# Shaping a nanobody interface on ENPP4

The target is human ENPP4 (UniProt Q9Y6X5), an enzyme of the ectonucleotide pyrophosphatase/phosphodiesterase family.

Target sequence: LPPKLLLVSFDGFRADYLKNYEFPHLQNFIKEGVLVEHVKNVFITKTFPNHYSIVTGLYEESHGIVANSMYDAVTKKHFSDSNDKDPFWWNEAVPIWVTNQLQENRSSAAAMWPGTDVPIHDTISSYFMNYNSSVSFEERLNNITMWLNNSNPPVTFATLYWEEPDASGHKYGPEDKENMSRVLKKIDDLIGDLVQRLKMLGLWENLNVIITSDHGMTQCSQDRLINLDSCIDHSYYTLIDLSPVAAILPKINRTEVYNKLKNCSPHMNVYLKEDIPNRFYYQHNDRIQPIILVADEGWTIVLNESSQKLGDHGYDNSLPSMHPFLAAHGPAFHKGYKHSTINIVDIYPMMCHILGLKPHPNNGTFGHTKCLLVDQWCI

Starting nanobody (VHH) sequence: EVQLVESGGGLVQPGGSLRLSCAASGFTFDDYAMSWVRQAPGKGLEWVAEISQSGSEKYYVDSVKGRFTISRDNAKKSLYLQMNSLRAEDTAVYYCARESWNWNRGFSWDHRGQGTLVTVSS

In silico complex, binder last:
């Protein structure tokens, strides 16, 4: 029988929540499996780019989903929540569910992972839910377990996406212990429900399960605002994305726009595209704008004097506050093993190995994750 | 067109009470969790309270717990904030706000009204 893998994301689950809050169900999952304490994600540390990096093994410049709001200068197309299903945006890479279901006698299923309701390279997940945030975790779990248990050809790769704790992290901020404790307890209960359902259906012993996230969350404050309108007239540029990484398309000479912005705030770095630090791997795509602004952690770029968020993400991917975790359980994984750090792009070649798939060219390093796997020599 | 219209603000002495109302139109009210947010003079926005779609779950910022009560009437498409034991630090413009979450934009209050001023002073 082909090996099976369920990939689960809880959006915005900061790695140090595991140390600072109680997770009895997740801790039992980890005790019987593996933990990676920090996953270094890709810059920018936003939802769509990082979810696509997990399933492609590519940096954002290579897979083309470079932000949650984008403009493609060649085609003059805008990426938005009303246009996020256009295959044009997603076709610069091949996600693992496409590769999986093109194998003989295999299918893929998706409960709302970013991109799974889009036909990428004319191929859409064999079973999928159109994204709808109103659909409960229980309903998502019912569909994914039904497909794992009853499909022909069998579902060998499945995804499950949940919006928390990201939504609450934005709303309350990660430093609101009372509200975040309540939210994280609910998430732990959902993890308990997941494991119990898999056991009750007879899936648990032969299914590999990865629980991970795309990014963390940092505290914001009305005392930490960068007012862009105080530095430059908005008639001089088109704003593609605002905070914490602003994407600036100049309407006048680029050097003139840069000079107006470079001294705007000591809490913001201003980069010409060619000067973006190499460590970001965020330069070589036409969707990356000629000027980007990168706020310091906890600072918010605004067009007026207020912000509606108490927590945010998207900052420098070297910041521990931006890092998620990874936990895994199943026949491919060791029991009770902890690992300190991997890169988020390393998850893709590991998943391909577990599934017996040939990975597409990617930026991941299989050696970084081989110690998690029972079939690998860890030296 | 989404519209949220707040009312019920005014001048009140410390220890007094006010009831804020918000009339919603242009969307399916029952489908959205709702918040009250406030902005004190010279300060940024502060989340005050939220209520789930059905009204069954209610949450408050610590500074107002026990004094404020959020409620909703889905038949009347209305949101309320009962404010008791008011303090000077409660002085602010209060906004009725619709909660929205989109996986590529994250959480936001995607619509809010023009606000209603609450002034607490002796």
């Amino acid at each position: 029988l082909p090996p099976k893998l369920l990939l689960v994301s809880f959006d915005g689950f900061r790695a140090d929540y595991l140390k600072n809050y109680e997770f009895p169900h997740l801790q039992n999952f980890i005790k019987e499996g593996v933990l990676v304490e920090h996953v270094k994600n890709v810059f920018i540390t936003k939802t769509f780019p990082n979810h696509y990096s997990i399933v492609t093994g590519l940096y954002e410049e290579s897979h083309g989903i470079v932000a949650n709001s984008m403009y493609d200068a060649v085609t003059k197309k805008h990426f938005s929540d009303s246009n996020d299903k256009d295959p044009f945006w997603w076709n610069e890479a091949v996600p693992i569910w496409v590769t999986n279901q093109l194998q003989e006698n295999r299918s893929s299923a998706a409960a709302m992972w970013p991109g799974t309701d889009v036909p990428i390279h004319d191929t859409i997940s064999s079973y999928f839910m159109n994204y709808n945030s109103s659909v409960s975790f229980e309903e998502r779990l019912n569909n994914i377990t039904m497909w794992l248990n009853n499909s022909n050809p069998p579902v060998t790769f499945a995804t499950l996406y949940w919006e928390e704790p990201d939504a609450s992290g934005h709303k309350y901020g990660p430093e609101d212990k009372e509200n975040m404790s309540r939210v994280l307890k609910k998430i732990d209960d959902l993890i308990g429900d997941l494991v119990q359902r898999l056991k009750m259906l007879g899936l648990w012993e032969n299914l590999n399960v990865i629980i991970t996230s795309d990014h963390g969350m940092t505290q914001c404050s009305q005392d930490r605002l960068i007012n862009l309108d105080s530095c430059i007239d908005h008639s001089y540029y088109t704003l593609i994305d605002l905070s914490p990484v602003a994407a600036i398309l100049p309407k006048i000479n680029r050097t003139e726009v840069y000079n107006k912005l470079k001294n705007c705030s000591p809490h913001m770095n201003v980069y010409l595209k060619e000067d973006i630090p190499n460590r970001f791997y965020y330069q070589h795509n036409d969707r990356i704008q000629p000027i980007i602004l990168v706020a310091d952690e906890g600072w918010t770029i605004v067009l007026n004097e207020s912000s509606q968020k108490l927590g945010d993400h998207g900052y420098d991917n070297s910041l521990p506050s931006m890092h998620p975790f990874l936990a895994a359980h199943g026949p491919a994984f060791h029991k009770g093993y902890k690992h300190s750090t991997i890169n988020i792009v390393d998850i893709y070649p590991m998943m391909c190995h577990i599934l017996g798939l040939k990975p597409h060219p990617n930026n991941g390093t299989f050696g970084h994750t081989k110690c998690l796997l029972v079939d690998q020599w860890c030296i | 067109e989404v519209q949220l219209v707040e009312s019920g603000g005014g001048l009140v002495q410390p220890g007094g009470s006010l009831r804020l109302s918000c009339a919603a139109s242009g969307f399916t009210f029952d489908d959205y969790a709702m918040s009250w947010v406030r902005q004190a003079p010279g300060k940024g926005l502060e989340w005050v309270a939220e209520i789930s779609q059905s009204g069954s779950e209610k949450y408050y910022v610590d500074s107002v717990k026990g004094r404020f009560t959020i409620s909703r009437d889905n038949a009347k498409k209305s949101l309320y904030l009962q404010m008791n034991s008011l303090r000077a630090e409660d002085t602010a413009v209060y906004y009725c706000a619709r909660e929205s979450w989109n996986w590529n934009r994250g959480f936001s209050w995607d619509h809010r009204g023009q606000g209603t001023l609450v002034t607490v002073s002796s």

The site combines a patch rich in aromatic and nonpolar residues (Phe48, Met112, Trp113, Pro114, Tyr131, Tyr161), a loop carrying Asp81 and Asp84, and a largely helical stretch from Asp166 to Lys186. Numbering runs sequentially along each chain, without an antibody numbering scheme.

Every structure and every effect on binding described here comes from computational prediction, and none is measured. Each candidate is made from the current lead, the best design so far, and compared with it.

## p.Trp109Tyr

This CDR3 mutation is disfavored by the calculation. The binder's Trp109 rests against target Gln308, whereas the tyrosine candidate cannot be placed reliably on the target. Losing the broad indole surface may matter, but there are no dependable new contacts to test that idea. The starting design remains the current lead.

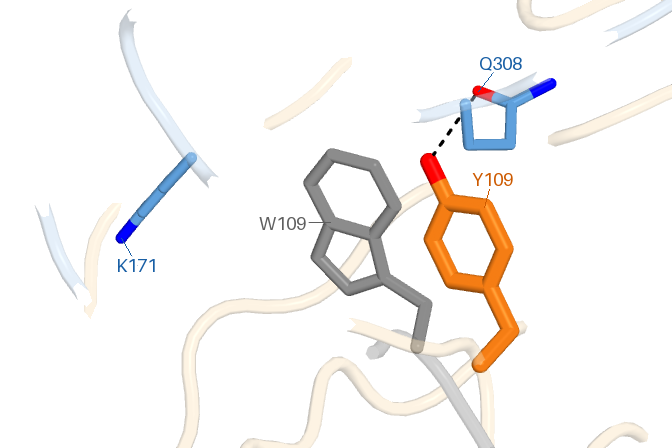
Binder p.Trp109Tyr near target Lys171 and Gln308, with the old side chain gray, the new one orange and target residues blue. These views use one predicted model apiece and draw its polar contacts as dashes; the text goes by what most predictions agree on, which may be fewer bonds.

## p.Asn104Arg

With p.Asn104Arg in CDR3, the nanobody is predicted to bind far better. Asparagine lies against target Phe48, Asn68 and Asp81, and its backbone hydrogen-bonds to Asn68. Arginine keeps these contacts, reaches target Phe79 and Ser80, hydrogen-bonds to the Asn68 backbone, and forms salt bridges with Asp81 and Asp84.

A long, positive side chain plausibly suits this acidic loop, outweighing a lost contact between binder Trp103 and target Met112. This candidate becomes the current lead.

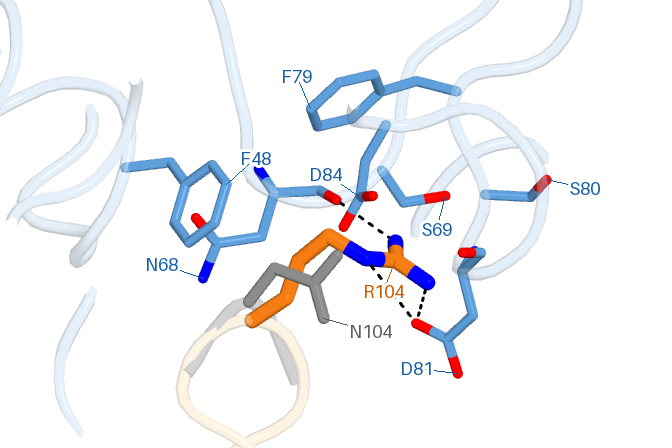
Binder p.Asn104Arg among target Phe48, Asn68, Phe79, Ser80, Asp81 and Asp84.

## p.Glu50Asp

The modelled interface is about as good after p.Glu50Asp in CDR2. Like glutamate, the shorter aspartate forms a salt bridge with target Lys171 and a hydrogen bond to Tyr172, although it no longer packs against that ring. Elsewhere, new packing appears while salt bridges to target Lys186 and Asp81 disappear. These changes may cancel out, and the mutation is not kept.

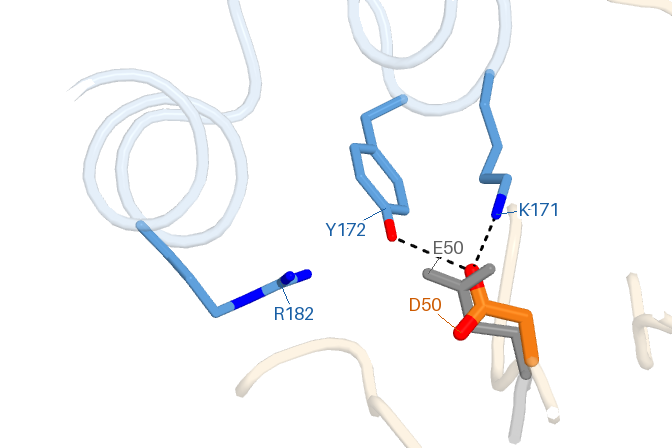
Binder p.Glu50Asp beside target Lys171, Tyr172 and Arg182.

## p.Asn102Trp

The calculation strongly disfavors p.Asn102Trp. The original CDR3 asparagine only grazes target Asp81, yet replacing it leaves no trustworthy model of the complex. The bulky indole might crowd the site or distort the loop, though the contacts cannot settle this. The current lead keeps Asn102.

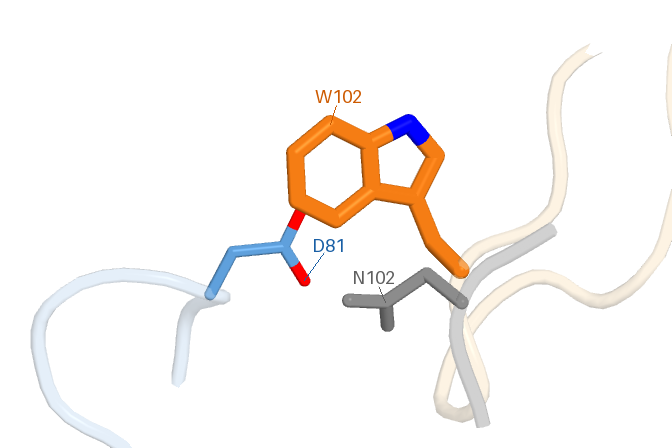
Binder p.Asn102Trp beside target Asp81.

## p.Glu50Gln

The p.Glu50Gln candidate is predicted to bind worse. Glutamine is about the size of glutamate but neutral, so the salt bridge to target Lys171 becomes a hydrogen bond. The contacts with target Tyr172 vanish, and binder Phe107 also leaves target His170. Retaining the bulk without the charge seems a poor exchange, and the candidate is set aside.

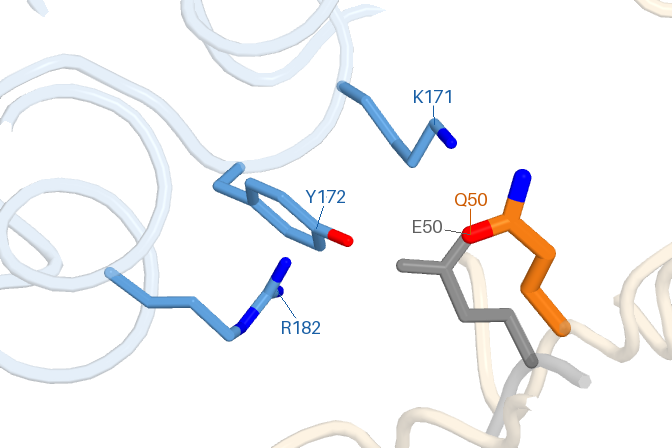
Binder p.Glu50Gln with target Lys171, Tyr172 and Arg182.

## p.Glu50Ser

With p.Glu50Ser, the modelled interface improves. Serine gives up glutamate's salt bridge and hydrogen bond and scarcely reaches target Lys171. Other binder residues gain, however: Trp47 packs against target Lys171, Glu57 against target Lys186, and the Lys58 backbone hydrogen-bonds to target Arg182.

One reading of this series is that a very small residue lets the surrounding surface settle closer, while a larger one needs a negative charge to compensate for the room it takes. Ser50 joins Arg104 in the current lead.

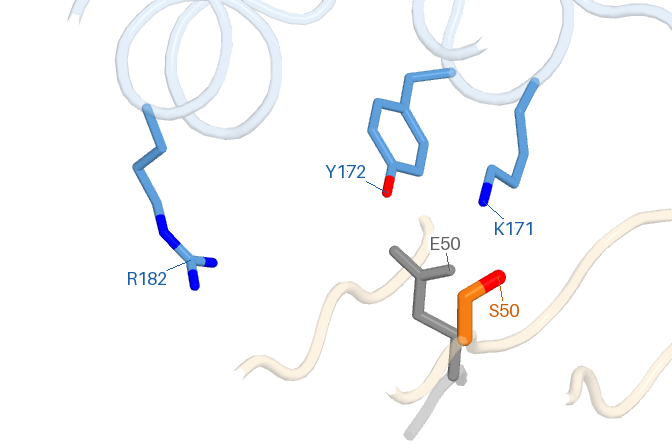
Binder p.Glu50Ser near target Lys171, Tyr172 and Arg182.

## p.Phe107Trp

The modelled interface deteriorates with p.Phe107Trp in CDR3. Phenylalanine sits against target His170 and Lys171, and tryptophan extends that packing to Ala167 and Lys309. Meanwhile, binder Glu57 loses its hold on target Lys186 and pairs with Arg182. The larger ring may shift the nanobody unfavorably despite touching more of the target. Phe107 stays.

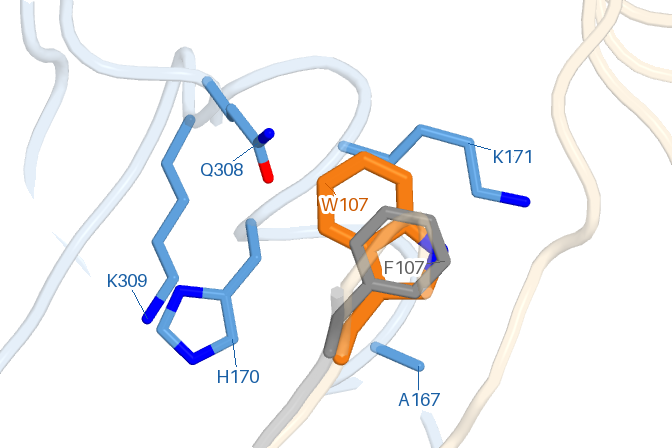
Binder p.Phe107Trp among target Ala167, His170, Lys171, Gln308 and Lys309.

## p.Ser52Tyr

Predicted binding is essentially unchanged by p.Ser52Tyr in CDR2. Serine has no consistent target partner, and tyrosine merely brushes target Glu164, Ser168, Lys171, Tyr172 and Lys186. Binder Glu57 again swaps target Lys186 for Arg182. The ring appears to add no firm interaction of its own, and it is not carried forward.

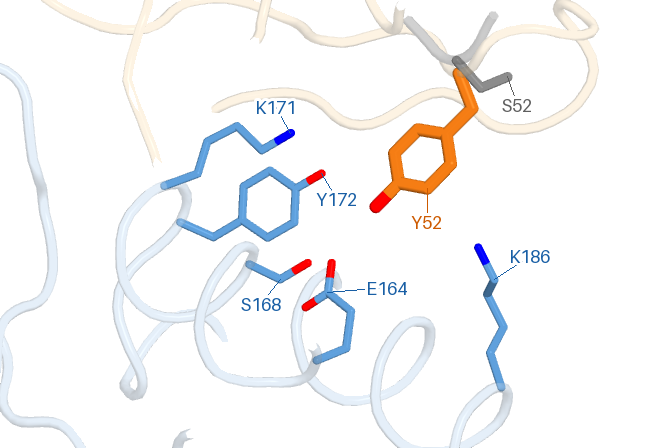
Binder p.Ser52Tyr with target Glu164, Ser168, Lys171, Tyr172 and Lys186.

## p.Ser52Met

The calculation slightly favors p.Ser52Met. Where serine makes no lasting contact, methionine lightly touches target Lys171 and Tyr172. A flexible, nonpolar chain may fit this edge more easily than a rigid tyrosine ring, but such faint contacts explain little. Met52 enters the current lead.

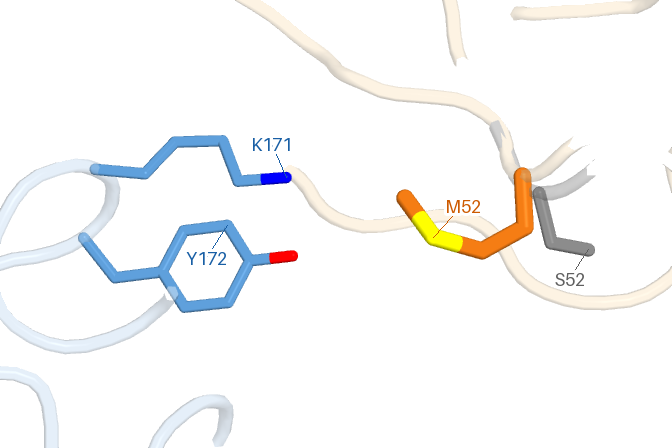
Binder p.Ser52Met beside target Lys171 and Tyr172.

## p.Glu99Trp and p.Trp101Phe

Combining p.Glu99Trp and p.Trp101Phe in CDR3 gives a candidate predicted to bind far worse. In the current lead, Glu99 forms a salt bridge with target Lys171. Binder Trp101 hydrogen-bonds to target Tyr131 and lies against Glu163, Asp166, Ala167 and His170.

The double mutant has no reliable bound arrangement. It removes a charge and adds bulk at position 99 while removing a hydrogen-bond donor at 101, so neither mutation can be blamed alone. Both are dropped.

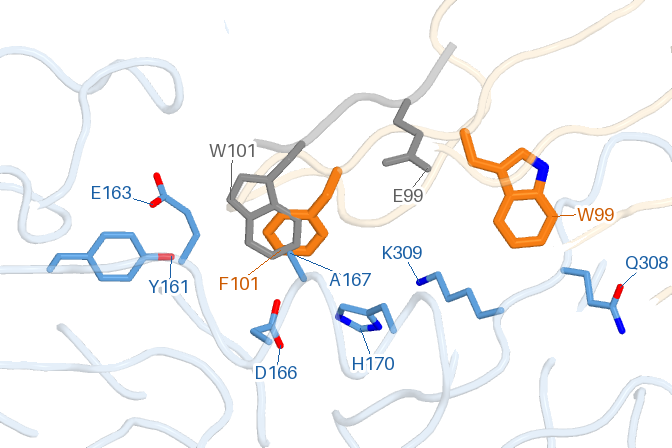
Binder p.Glu99Trp and p.Trp101Phe with target Tyr161, Glu163, Asp166, Ala167, His170, Gln308 and Lys309.

## p.Trp101Tyr and p.Trp109Tyr

Together, p.Trp101Tyr and p.Trp109Tyr are favored by the calculation. Binder Tyr101 gives up tryptophan's contacts with target Tyr131 and His170 but keeps the packing against Glu163, Asp166 and Ala167. Its hydroxyl hydrogen-bonds to target Asp166, and its backbone to Ser133. Binder Trp109 has no stable contact by this stage, and Tyr109 only skims target Lys171 and Gln308. Elsewhere, binder Tyr59 reaches target Val183, and the binder's Trp103 backbone hydrogen-bonds to target Tyr131.

The new hydrogen bonds are a plausible explanation. However, p.Trp101Tyr is not tested alone, and the earlier loss with p.Trp109Tyr comes from a different background, so credit belongs to the pair. Both pass into the current lead.

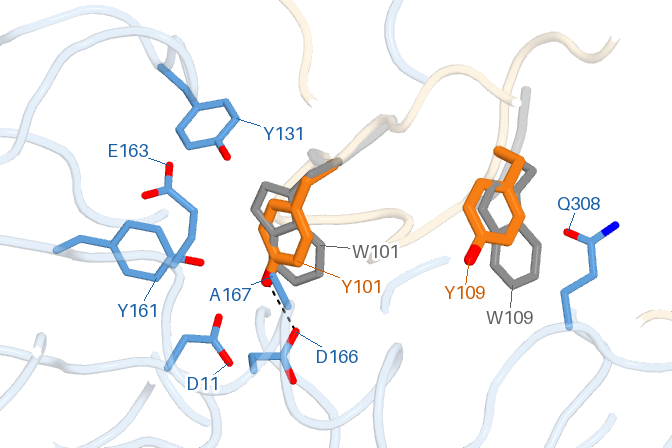
Binder p.Trp101Tyr and p.Trp109Tyr with target Tyr131, Glu163, Asp166, Ala167 and Gln308.

## p.Asn102Leu

With p.Asn102Leu, the nanobody is predicted to bind worse. Asparagine now makes only glancing contact with target Tyr131, and leucine does little more against Asp81 and Tyr131. Elsewhere, binder Tyr101 gains hydrogen bonds, while contacts with target Gln222 and His170 are lost. The contacts offer no clear cause. Since both leucine and tryptophan are disfavored, the small, polar asparagine may support the shape of CDR3, and it is retained.

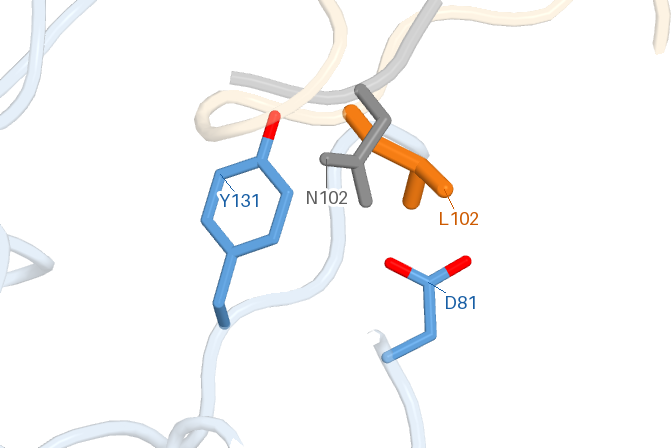
Binder p.Asn102Leu near target Asp81 and Tyr131.

## p.Glu57Tyr

The CDR2 mutation p.Glu57Tyr makes the modelled interface deteriorate. Both side chains lie against target Lys186, but only glutamate forms a salt bridge with it. The binder framework gains hydrogen bonds to target Glu305, while other binder residues lose contacts with target Gln222, Lys171 and Val183. The missing charge pair probably contributes to the loss, and Glu57 stays.

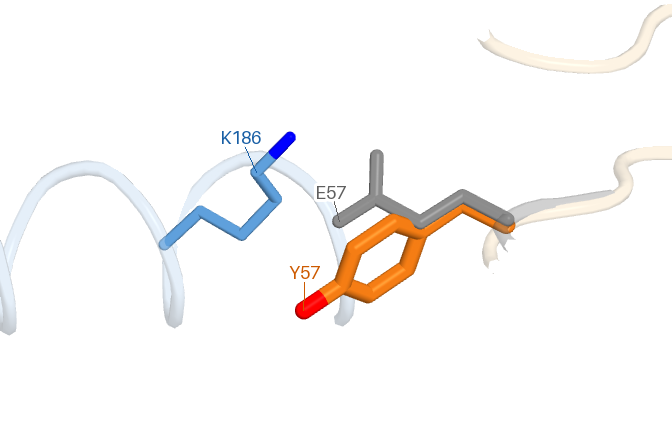
Binder p.Glu57Tyr beside target Lys186.

## p.Trp103Phe

The calculation is roughly indifferent to p.Trp103Phe in CDR3. Phenylalanine preserves packing against target Phe48, Pro114, Tyr131 and Tyr161, but loses Met112, Trp113 and the backbone hydrogen bond to Tyr131. A smaller ring may cover enough of the patch, or new framework contacts with target Glu305 and Leu310 may compensate. The current lead keeps Trp103.

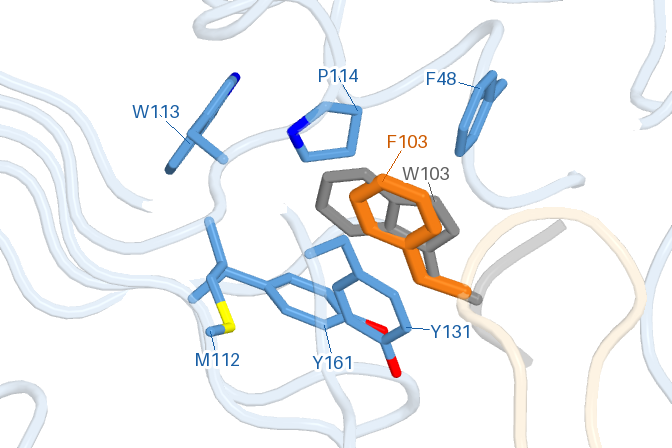
Binder p.Trp103Phe among target Phe48, Met112, Trp113, Pro114, Tyr131 and Tyr161.

## The resulting design

The best design overall carries p.Glu50Ser, p.Ser52Met, p.Trp101Tyr, p.Asn104Arg and p.Trp109Tyr. It is predicted to bind far better than the starting nanobody, and its interface is modelled with confidence.

Final sequence: EVQLVESGGGLVQPGGSLRLSCAASGFTFDDYAMSWVRQAPGKGLEWVASIMQSGSEKYYVDSVKGRFTISRDNAKKSLYLQMNSLRAEDTAVYYCARESYNWRRGFSYDHRGQGTLVTVSS

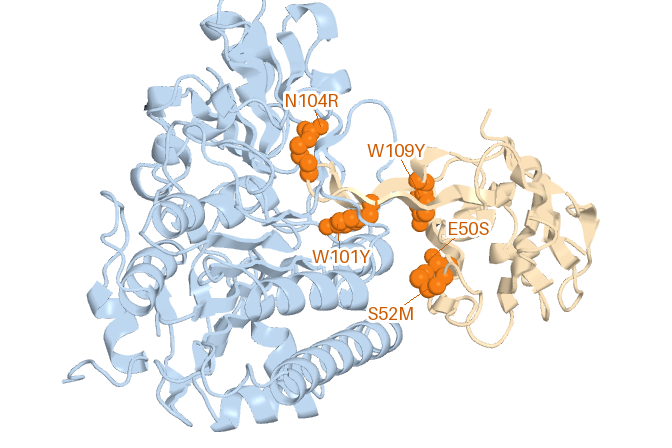
The whole final complex, with the target pale blue, the binder pale orange and side chains that differ from the start as orange spheres.

## What ENPP4 wants from a binder

The predictions favor a CDR3 that matches each part of the site chemically. The clearest preference is for arginine at binder position 104, reaching the target's acidic Asp81 loop alongside binder Arg105. At 103, either tryptophan or phenylalanine suits the aromatic patch. Binder Tyr101, favored together with Tyr109, offers a hydroxyl to target Asp166, while binder Glu99 and Phe107 meet target Lys171 with charge and packing, respectively.

Along the target's helices, the predictions favor a small serine at binder position 50, an acid at 57 facing target Lys186 and, slightly, methionine at 52. Binder Trp47 and Tyr59 supply aromatic packing around target Tyr172, although neither is varied here.

The changes to avoid, according to the calculation, are larger hydrophobic residues at binder position 102, tryptophan at 107, glutamine at 50, tyrosine at 57, and the combination of Trp99 with Phe101. Tyr109 is also disfavored when introduced alone into the starting design, so these preferences are best applied with the surrounding sequence in mind.